# Reading an antibody interface on a DUF2249 protein

The target, a bacterial DUF2249 domain-containing protein: MTTTSTKTTVDVRTIAPRDRHPLIFGTFSSLAQDEALLLINDHDPKPLYYQFQAEHGGEFSWEYLEEGPDVWRVRIGRVAACCS

The starting antibody Fv: VH: DVQLQESGPSLVKPSQTLSLTCSVTGDSDDDYMWSWIRKFPGNRLEYMGYVLESGSTYYNPSLKSRISITRDTSKNQYYLDLNSVTTEDTATYYCANLGVGYWGQGTLVTVSA VL: DIVLTQSPATLSVTPGNSVSLSCRASQSIGRRLHWYQQKSHESPRLLIKYASTLASGIPSRFSGSGSGTDFTLSINSVETEDFGMYFCQQDNQELITFGGGTKLEIK

Structure prediction before any mutation:
């Protein structure tokens, strides 16, 4: 069985807040099906999750790997719209 | 750090639109959900909805036909409009970012003829 | 809607004693349960996030536990500044809900 593979790590903790979402979505757009990015963030990226639901509903996967308190790690995968 | 401050009228007549402004100072972040919450007499809290930095919104289904939450990125403000109010809408209204636990001071809005 | 039921509604305690406050969810919410304190004429203050993680600046006499549907806020050796209202809040769904609150008052 194929598992979603982490292709790249996006650590936004050193990135200005206004630049974080464009980088994350840009990286996500570059993923092939069944590829994922690992997001490293300094807070719970729940607003990002709701934006993914609004813009990519059914086309992404979201898995918390670490839930703070200081470091948040989320694997965000690209999945097929019909099978996600 | 972020500070939030509500502003708007303290008295609104039934059937009018309640309009409030939340002013945000300090660091703003695209990751925040900019929310409105109200506390009724008797200490019941109700989540009203959010607007994201992207402009995407979510509204409590019990308010969906009456509520609008919007933002102005150039002013670091976001807004609540609640249409067709009744005395049941009398409450203390808070703007908040629940992800980080920041709340405004709250503003009491009384709906009375 | 996820209903959060807090008990007791009022809890009377002598300063120095310890107390526990209960919050029960109508369906499993994992650990997405947060605790707030609200004193008279103040805004809510985040105490505990994700069931058990102490929020920044909160004294260590506060602690949280639980997962799924049953959650507890504990205050070890209550101090006079701890009296007020306590609310639990869940964000397991887009519709955020709050518990009805527990009033902590001096005995």
């Amino acid at each position: 069985m194929t598992t979603t593979s982490t292709k790249t790590t996006v650590d936004v903790r050193t990135i200005a807040p206004r630049d974080r979402h464009p980088l994350i979505f840009g990286t996500f757009s570059s993923l092939a099906q069944d590829e994922a990015l690992l997001l490293i963030n300094d807070h719970d990226p729940k607003p990002l999750y709701y934006q993914f639901q609004a813009e990519h509903g059914g086309e992404f996967s979201w898995e918390y790997l670490e839930e703070g308190p200081d470091v948040w790690r989320v694997r965000i995968g690209r999945v097929a719209a019909c099978c996600s | 750090d972020v500070q939030l401050q509500e502003s708007g009228p303290s008295l609104v007549k039934p059937s009018q639109t309640l309009s409030l402004t939340c002013s945000v100072t300090g660091d703003s972040d695209d990751d925040y959900m900019w929310s409105w919450i109200r506390k009724f007499p008797g200490n019941r809290l109700e989540y009203m909805g959010y607007v994201l930095e992207s402009g995407s919104t979510y509204y409590n289904p019990s308010l969906k036909s009456r509520i609008s939450i919007t933002r102005d990125t150039s002013k670091n403000q976001y807004y609540l409009d609640l249409n067709s109010v009744t005395t049941e809408d009398t409450a203390t209204y808070y703007c908040a970012n629940l992800g980080v636990g920041y709340w405004g001071q709250g503003t009491l809005v009384t709906v009375s003829a | 809607d996820i209903v959060l039921t807090q008990s007791p509604a009022t809890l009377s305690v002598t300063p120095g004693n310890s107390v526990s406050l209960s919050c029960r969810a109508s369906q499993s919410i994992g650990r997405r349960l947060h605790w707030y304190q609200q004193k008279s004429h103040e805004s809510p203050r985040l105490l505990i996030k994700y069931a058990s993680t102490l929020a920044s600046g909160i004294p260590s006499r506060f602690s949280g536990s639980g997962s799924g549907t049953d959650f507890t806020l504990s205050i070890n050796s209550v101090e006079t500044e701890d009296f007020g209202m306590y609310f639990c809040q869940q964000d397991n769904q887009e519709l955020i809900t709050f518990g009805g609150g527990t009033k902590l008052e001096i005995k």

Numbering runs sequentially along each chain. The heavy chain starts against the target's Pro17, His21 and His43 and its helical Pro47, Tyr50 and Gln51. The light chain meets target Asp44, Tyr50, Pro69 and Trp72.

Every structure and outcome here is a computed prediction, untested by experiment. Each mutant is compared with the reference, the best design so far.

## 1. CDR-H1 and CDR-L2

Is binding better after heavy-chain D30S and light-chain T53L, or not?

Prediction: Not better; about the same. Heavy-chain Ser30 rests on target His21 as aspartate did, and light-chain Leu53 takes over threonine's contact with target Pro69. Neither contact seems to need its original chemistry.

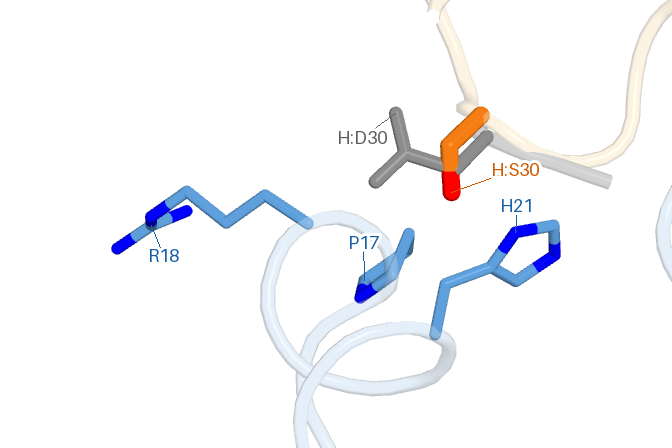
Heavy-chain D30S near target Pro17, Arg18 and His21, with the old side chain gray, the new orange and target residues blue. Throughout, dashed lines are the polar contacts of just the one model drawn; the text follows the consensus of the predictions, so the two can differ.

## 2. CDR-H1

If we introduce heavy-chain S28Y and D30T, does binding go down?

Prediction: No, it holds steady. Heavy-chain Tyr28, like serine, only grazes target Pro17, while Thr30 loosens the contact with target His21. The light-chain Glu94 backbone gains a hydrogen bond to target Tyr50, without evident net benefit.

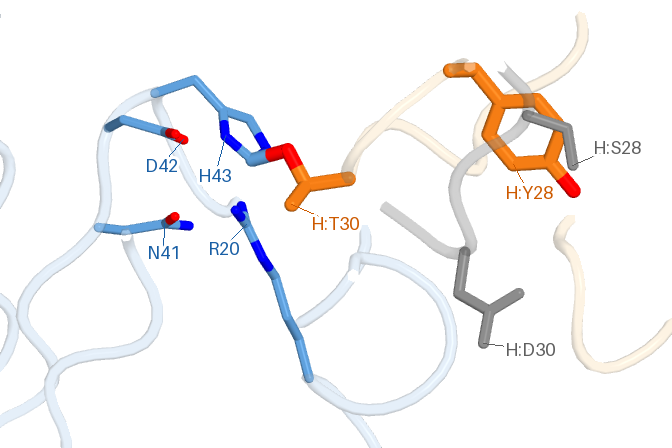
Heavy-chain D30T and S28Y with target Arg20, Asn41, Asp42 and His43, the old binder laid onto the new pose.

## 3. CDR-H2 and CDR-L2

Which binds more strongly, the reference or the mutant with heavy-chain S54H and light-chain Y50S?

Prediction: The reference. The mutant cannot be placed reliably. Heavy-chain Ser54 lay against target Gln51, while light-chain Tyr50 hydrogen-bonded to target Asp44 and packed against it and Trp72. Serine lacks that ring and reach, a plausible cost, though the bulkier histidine may also matter.

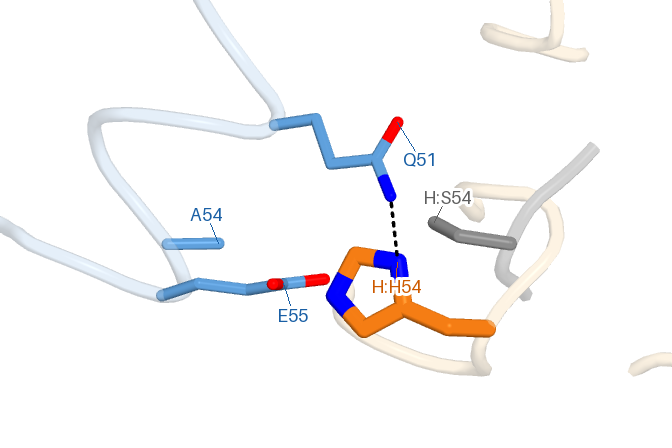
Heavy-chain S54H with target Gln51, Ala54 and Glu55.

## 4. CDR-H1 and CDR-H2

True or false: heavy-chain D31Y with S54N would outperform the reference.

Prediction: False, they would roughly tie. Heavy-chain Asp31 hydrogen-bonded to target His21 and His43; tyrosine keeps the His43 bond and trades His21 for packing on Arg20. Heavy-chain Asn54 stays on target Gln51 and adds a hydrogen bond to Glu55. Gains and losses may cancel.

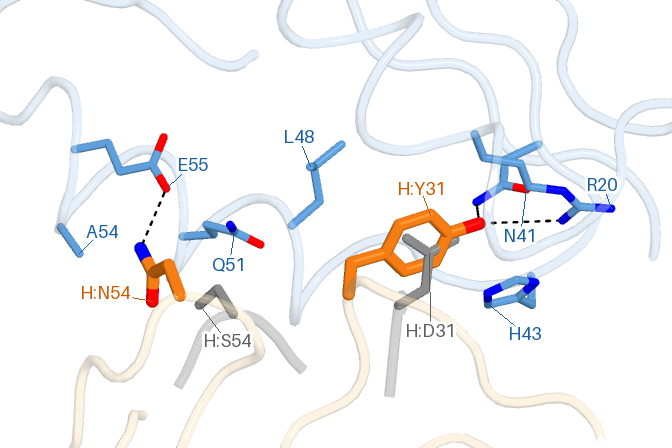
Heavy-chain D31Y and S54N with target Arg20, His43, Gln51 and Glu55.

## 5. CDR-H1, CDR-L1 and CDR-L2

Is complex formation favored or disfavored by heavy-chain D31N with light-chain R32P and Y50S?

Prediction: Strongly disfavored, and no dependable pose emerges. Proline cannot form light-chain Arg32's salt bridge to target Asp44, and Y50S removes another partner of that carboxylate. Heavy-chain D31N also takes the charge from beside the target histidines. Abandoning Asp44 is a likely cause, but is not isolated.

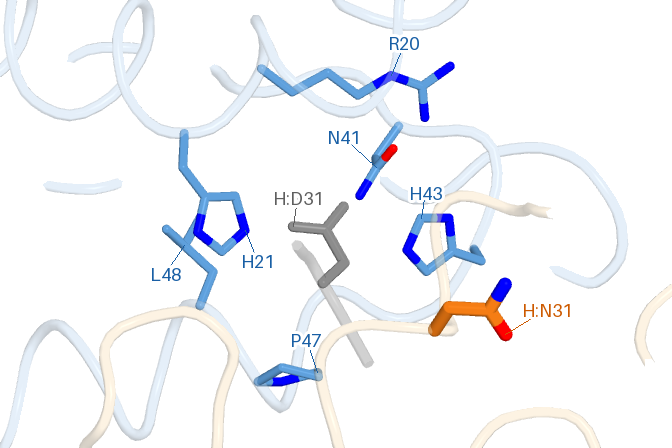
Heavy-chain D31N near target His21, His43 and Pro47, the mutant laid onto the earlier pose.

## 6. CDR-H2 and CDR-L3

What is the binding consequence of heavy-chain Y50L with light-chain N92V?

Prediction: Enhanced binding, making this the reference. Heavy-chain Leu50 still packs on target Tyr50, now joined by heavy-chain Tyr58. Light-chain Val92 brushes target Lys46, where asparagine had no steady contact. The backbones of light-chain Asp91 and Glu94 gain hydrogen bonds to target Lys46 and Tyr50, respectively, while some packing on target Pro17, His21 and Pro69 fades. The smaller leucine may let the antibody settle against the helix.

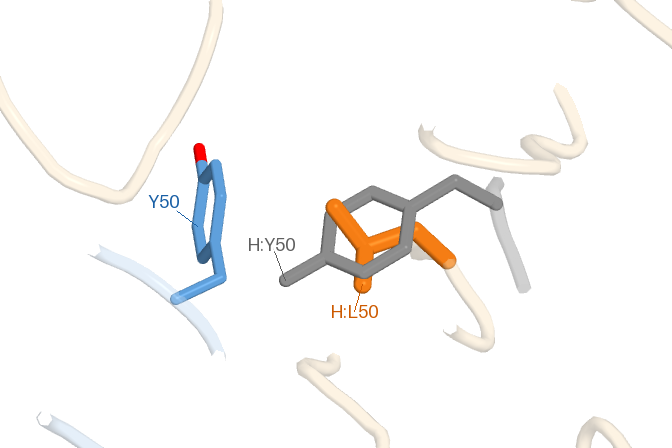
Heavy-chain Y50L beside target Tyr50.

## 7. CDR-H1 and CDR-H2

Is binding better after heavy-chain D31Q and L52E, or not?

Prediction: No, it is worse. Heavy-chain Gln31 loses aspartate's hydrogen bond to target His21. Heavy-chain Leu52 covered target Pro47, Tyr50 and Gln51, whereas glutamate only skims Pro47 and Gln51. A charge probably suits those nonpolar rings poorly.

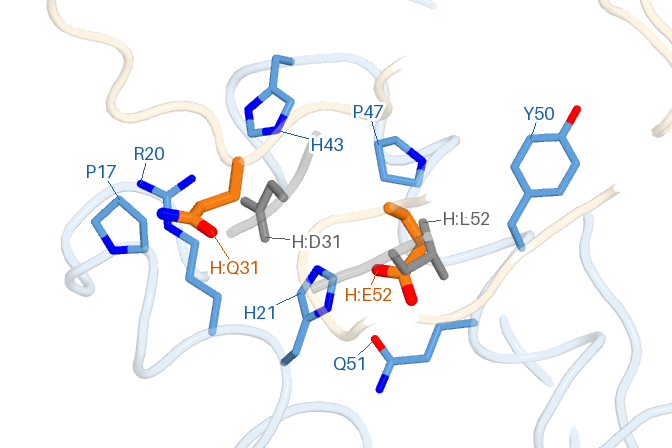
Heavy-chain D31Q and L52E with target His21, Pro47, Tyr50 and Gln51.

## 8. CDR-H2 and CDR-L3

If we introduce heavy-chain L50Y and Y58Q with light-chain V92F, does binding go down?

Prediction: Yes, it drops. The restored heavy-chain Tyr50 hardly reaches target Tyr50, and heavy-chain Gln58 loses steady contact with it. Light-chain Phe92, like valine, merely brushes target Lys46. The recently gained backbone hydrogen bonds vanish, suggesting that the closer fit has come undone.

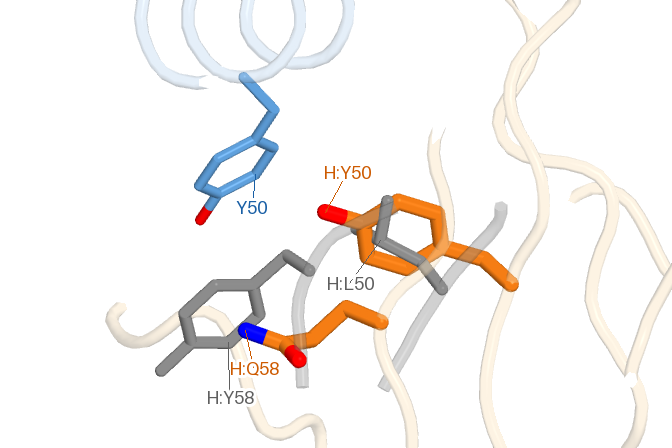
Heavy-chain L50Y and Y58Q around target Tyr50.

## 9. CDR-H1 and CDR-H3

Which binds more strongly, the reference or the mutant with heavy-chain Y32N and G99M?

Prediction: The mutant appears stronger and becomes the reference. Heavy-chain Asn32 gives up tyrosine's faint touch on target Pro47. Heavy-chain Gly99 had no steady contact, but methionine packs against target Asp44, Lys46 and Pro47. A flexible, nonpolar side chain filling unused space is the likelier explanation, though neither edit is tried alone.

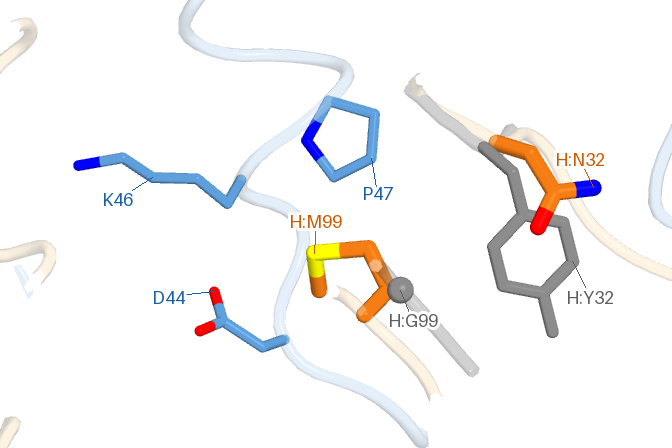
Heavy-chain G99M and Y32N with target Asp44, Lys46 and Pro47.

## 10. CDR-H1 and CDR-L3

True or false: heavy-chain D29G with light-chain E94I would outperform the reference.

Prediction: False, they would come out about level. Heavy-chain position 29 has no steady contact either way. Light-chain Ile94 preserves glutamate's packing on target Tyr49, Tyr50 and Gln53 and its backbone hydrogen bond to Tyr50, which needs no particular side-chain charge.

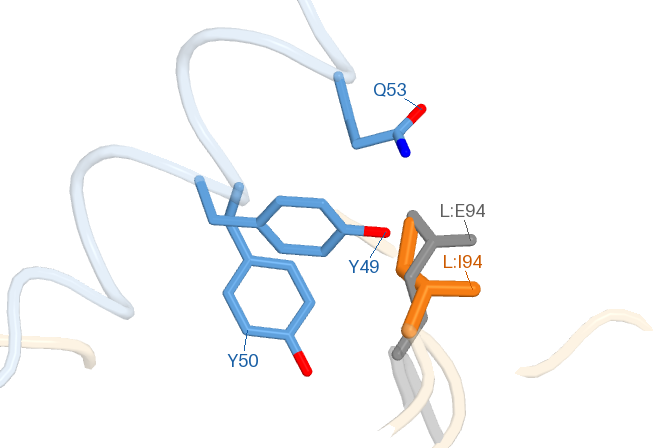
Light-chain E94I with target Tyr49, Tyr50 and Gln53.

## 11. CDR-H2

Is complex formation favored or disfavored by heavy-chain L52I and Y58N?

Prediction: Neither; it is essentially unaffected. Heavy-chain Ile52, nonpolar and the same size as leucine, still covers target Pro47, Tyr50 and Gln51. Heavy-chain Asn58 maintains the contact with target Tyr50, so an aromatic ring seems optional there.

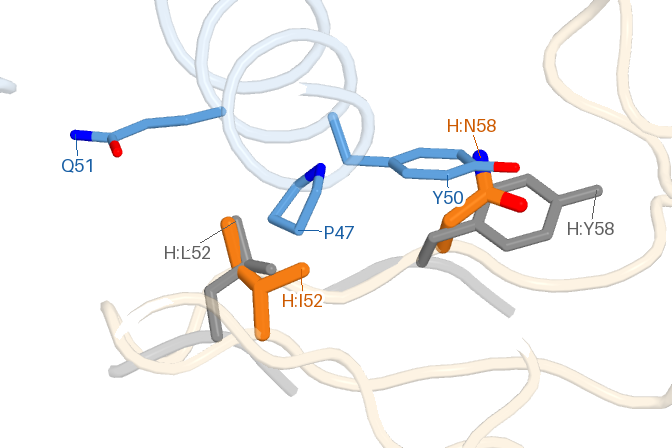
Heavy-chain L52I and Y58N with target Pro47, Tyr50 and Gln51.

## 12. CDR-H1, CDR-H2 and CDR-L3

What is the binding consequence of heavy-chain D30E and S56N with light-chain E94Q?

Prediction: Enhanced binding, and this mutant is carried forward. Heavy-chain Asn56 packs on target Ala54, which serine only grazed, while heavy-chain Glu30 loses a marginal touch on target Pro17. Light-chain Gln94 keeps glutamate's contacts without its charge. Asparagine's extra reach may help, but these small changes do not clearly explain the gain.

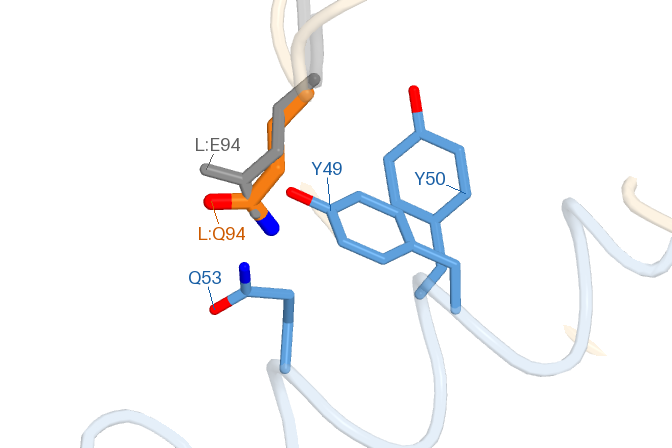
Light-chain E94Q with target Tyr49, Tyr50 and Gln53.

## 13. CDR-H2 and CDR-L3

Is binding better after heavy-chain L52V and light-chain D91Y, or not?

Prediction: No, it is far worse. The shorter heavy-chain Val52 keeps target Pro47 but loses Tyr50 and Gln51. Light-chain Tyr91 replaces a like-charge approach to target Asp44 with packing and a hydrogen bond, yet light-chain Tyr50 loses its own hold on Asp44. The new ring may displace a useful partner.

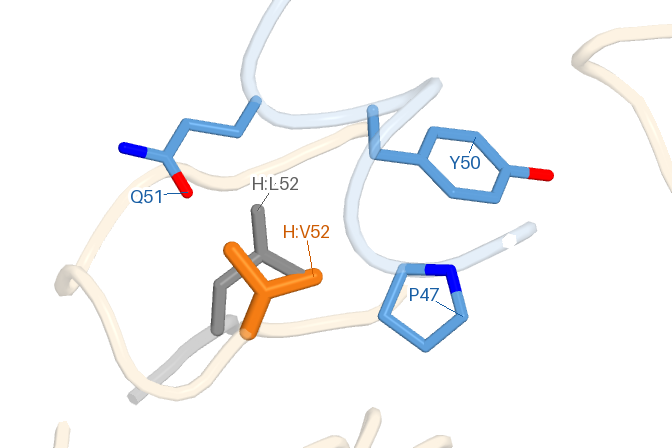
Heavy-chain L52V with target Pro47, Tyr50 and Gln51.

## 14. CDR-H2 and CDR-L2

If we introduce heavy-chain L52F and S54N with light-chain Y50F, does binding go down?

Prediction: Yes, sharply, leaving the pose uncertain. Light-chain Phe50 lacks the hydroxyl that bonded to target Asp44, and heavy-chain Phe52 may crowd the helix where leucine fitted. Heavy-chain S54N, beside target Gln51, appeared in an earlier tie and is less suspect.

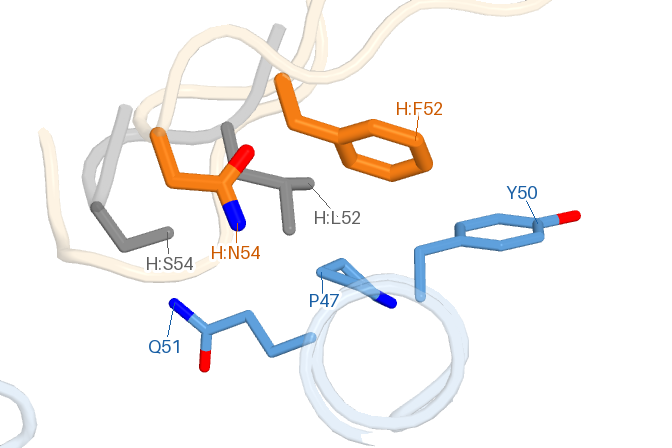
Heavy-chain L52F and S54N with target Pro47, Tyr50 and Gln51.

## 15. CDR-H2 and CDR-L3

Which binds more strongly, the reference or the mutant with heavy-chain L52I and light-chain D91T?

Prediction: The reference. Heavy-chain Ile52 again retains leucine's contacts, pointing suspicion at light-chain Thr91. Yet threonine keeps the backbone bond to target Lys46 and removes a like charge near Asp44. Heavy-chain Met33 shifts from target Pro47 to Lys46, but the contacts leave the decline largely unexplained.

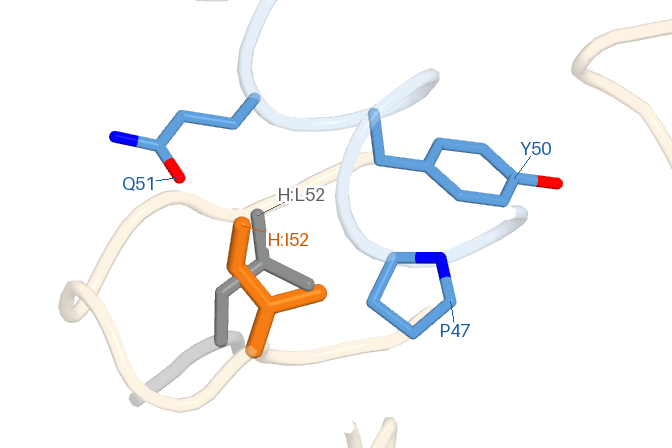
Heavy-chain L52I with target Pro47, Tyr50 and Gln51.

## 16. CDR-H2

True or false: heavy-chain L50Y with N56S would outperform the reference.

Prediction: False, it would underperform. Heavy-chain Tyr50 still meets target Tyr50, but heavy-chain Tyr58 no longer does, and Ser56 only skims target Ala54. Light-chain Asp91 loses its backbone bond to target Lys46. New packing on target Arg18, His21 and Gln51 apparently cannot compensate.

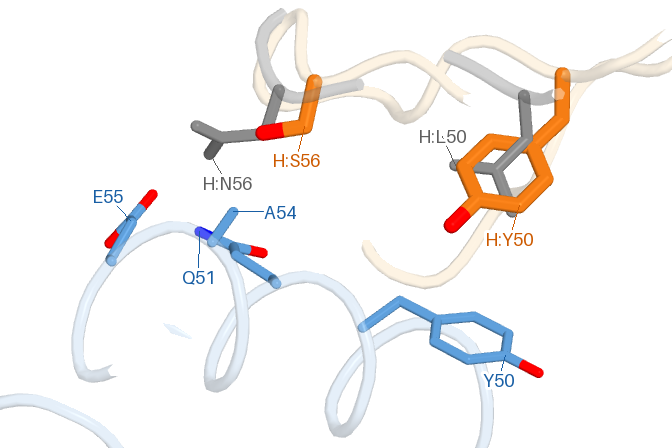
Heavy-chain N56S and L50Y with target Tyr50, Gln51, Ala54 and Glu55.

## What this target wants

Mutant 12 is the best overall, predicted to bind far better than the start, with a confidently modelled interface. It carries heavy-chain D30E, Y32N, Y50L, S56N and G99M, and light-chain N92V and E94Q.

Its sequence: VH: DVQLQESGPSLVKPSQTLSLTCSVTGDSDEDNMWSWIRKFPGNRLEYMGLVLESGNTYYNPSLKSRISITRDTSKNQYYLDLNSVTTEDTATYYCANLMVGYWGQGTLVTVSA VL: DIVLTQSPATLSVTPGNSVSLSCRASQSIGRRLHWYQQKSHESPRLLIKYASTLASGIPSRFSGSGSGTDFTLSINSVETEDFGMYFCQQDVQQLITFGGGTKLEIK

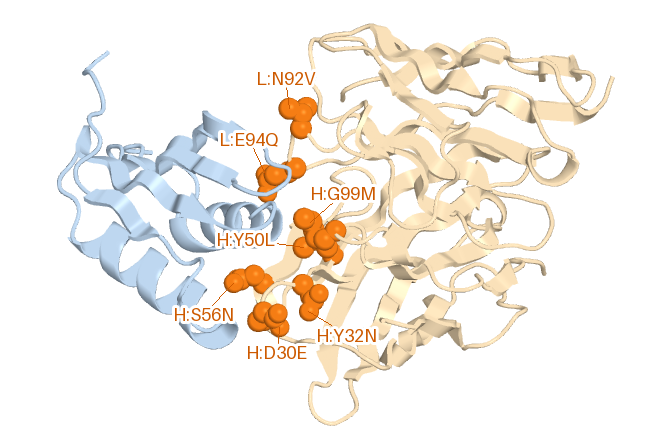
The final complex, target pale blue and binder pale orange, with side chains that differ from the start as orange spheres.

The predictions favor medium-sized nonpolar side chains along the target's helix: heavy-chain Met33, Leu50 and leucine or isoleucine at 52 around target Pro47 and Tyr50, with heavy-chain Met99 reaching target Asp44, Lys46 and Pro47.

They also favor hydrogen-bond donors for target Asp44, namely light-chain Tyr50 and the positively charged Arg32, which pairs with target Glu67 too. Heavy-chain Asp31 bonds to the target histidines, heavy-chain Asn56 covers target Ala54, and the backbones of light-chain Asp91 and Gln94 hold target Lys46 and Tyr50.

Edits always come in groups, so individual blame remains an inference. Still, the predictions argue against replacing light-chain Tyr50 or Asp91, restoring heavy-chain Tyr50, or making heavy-chain position 52 charged, shorter or aromatic.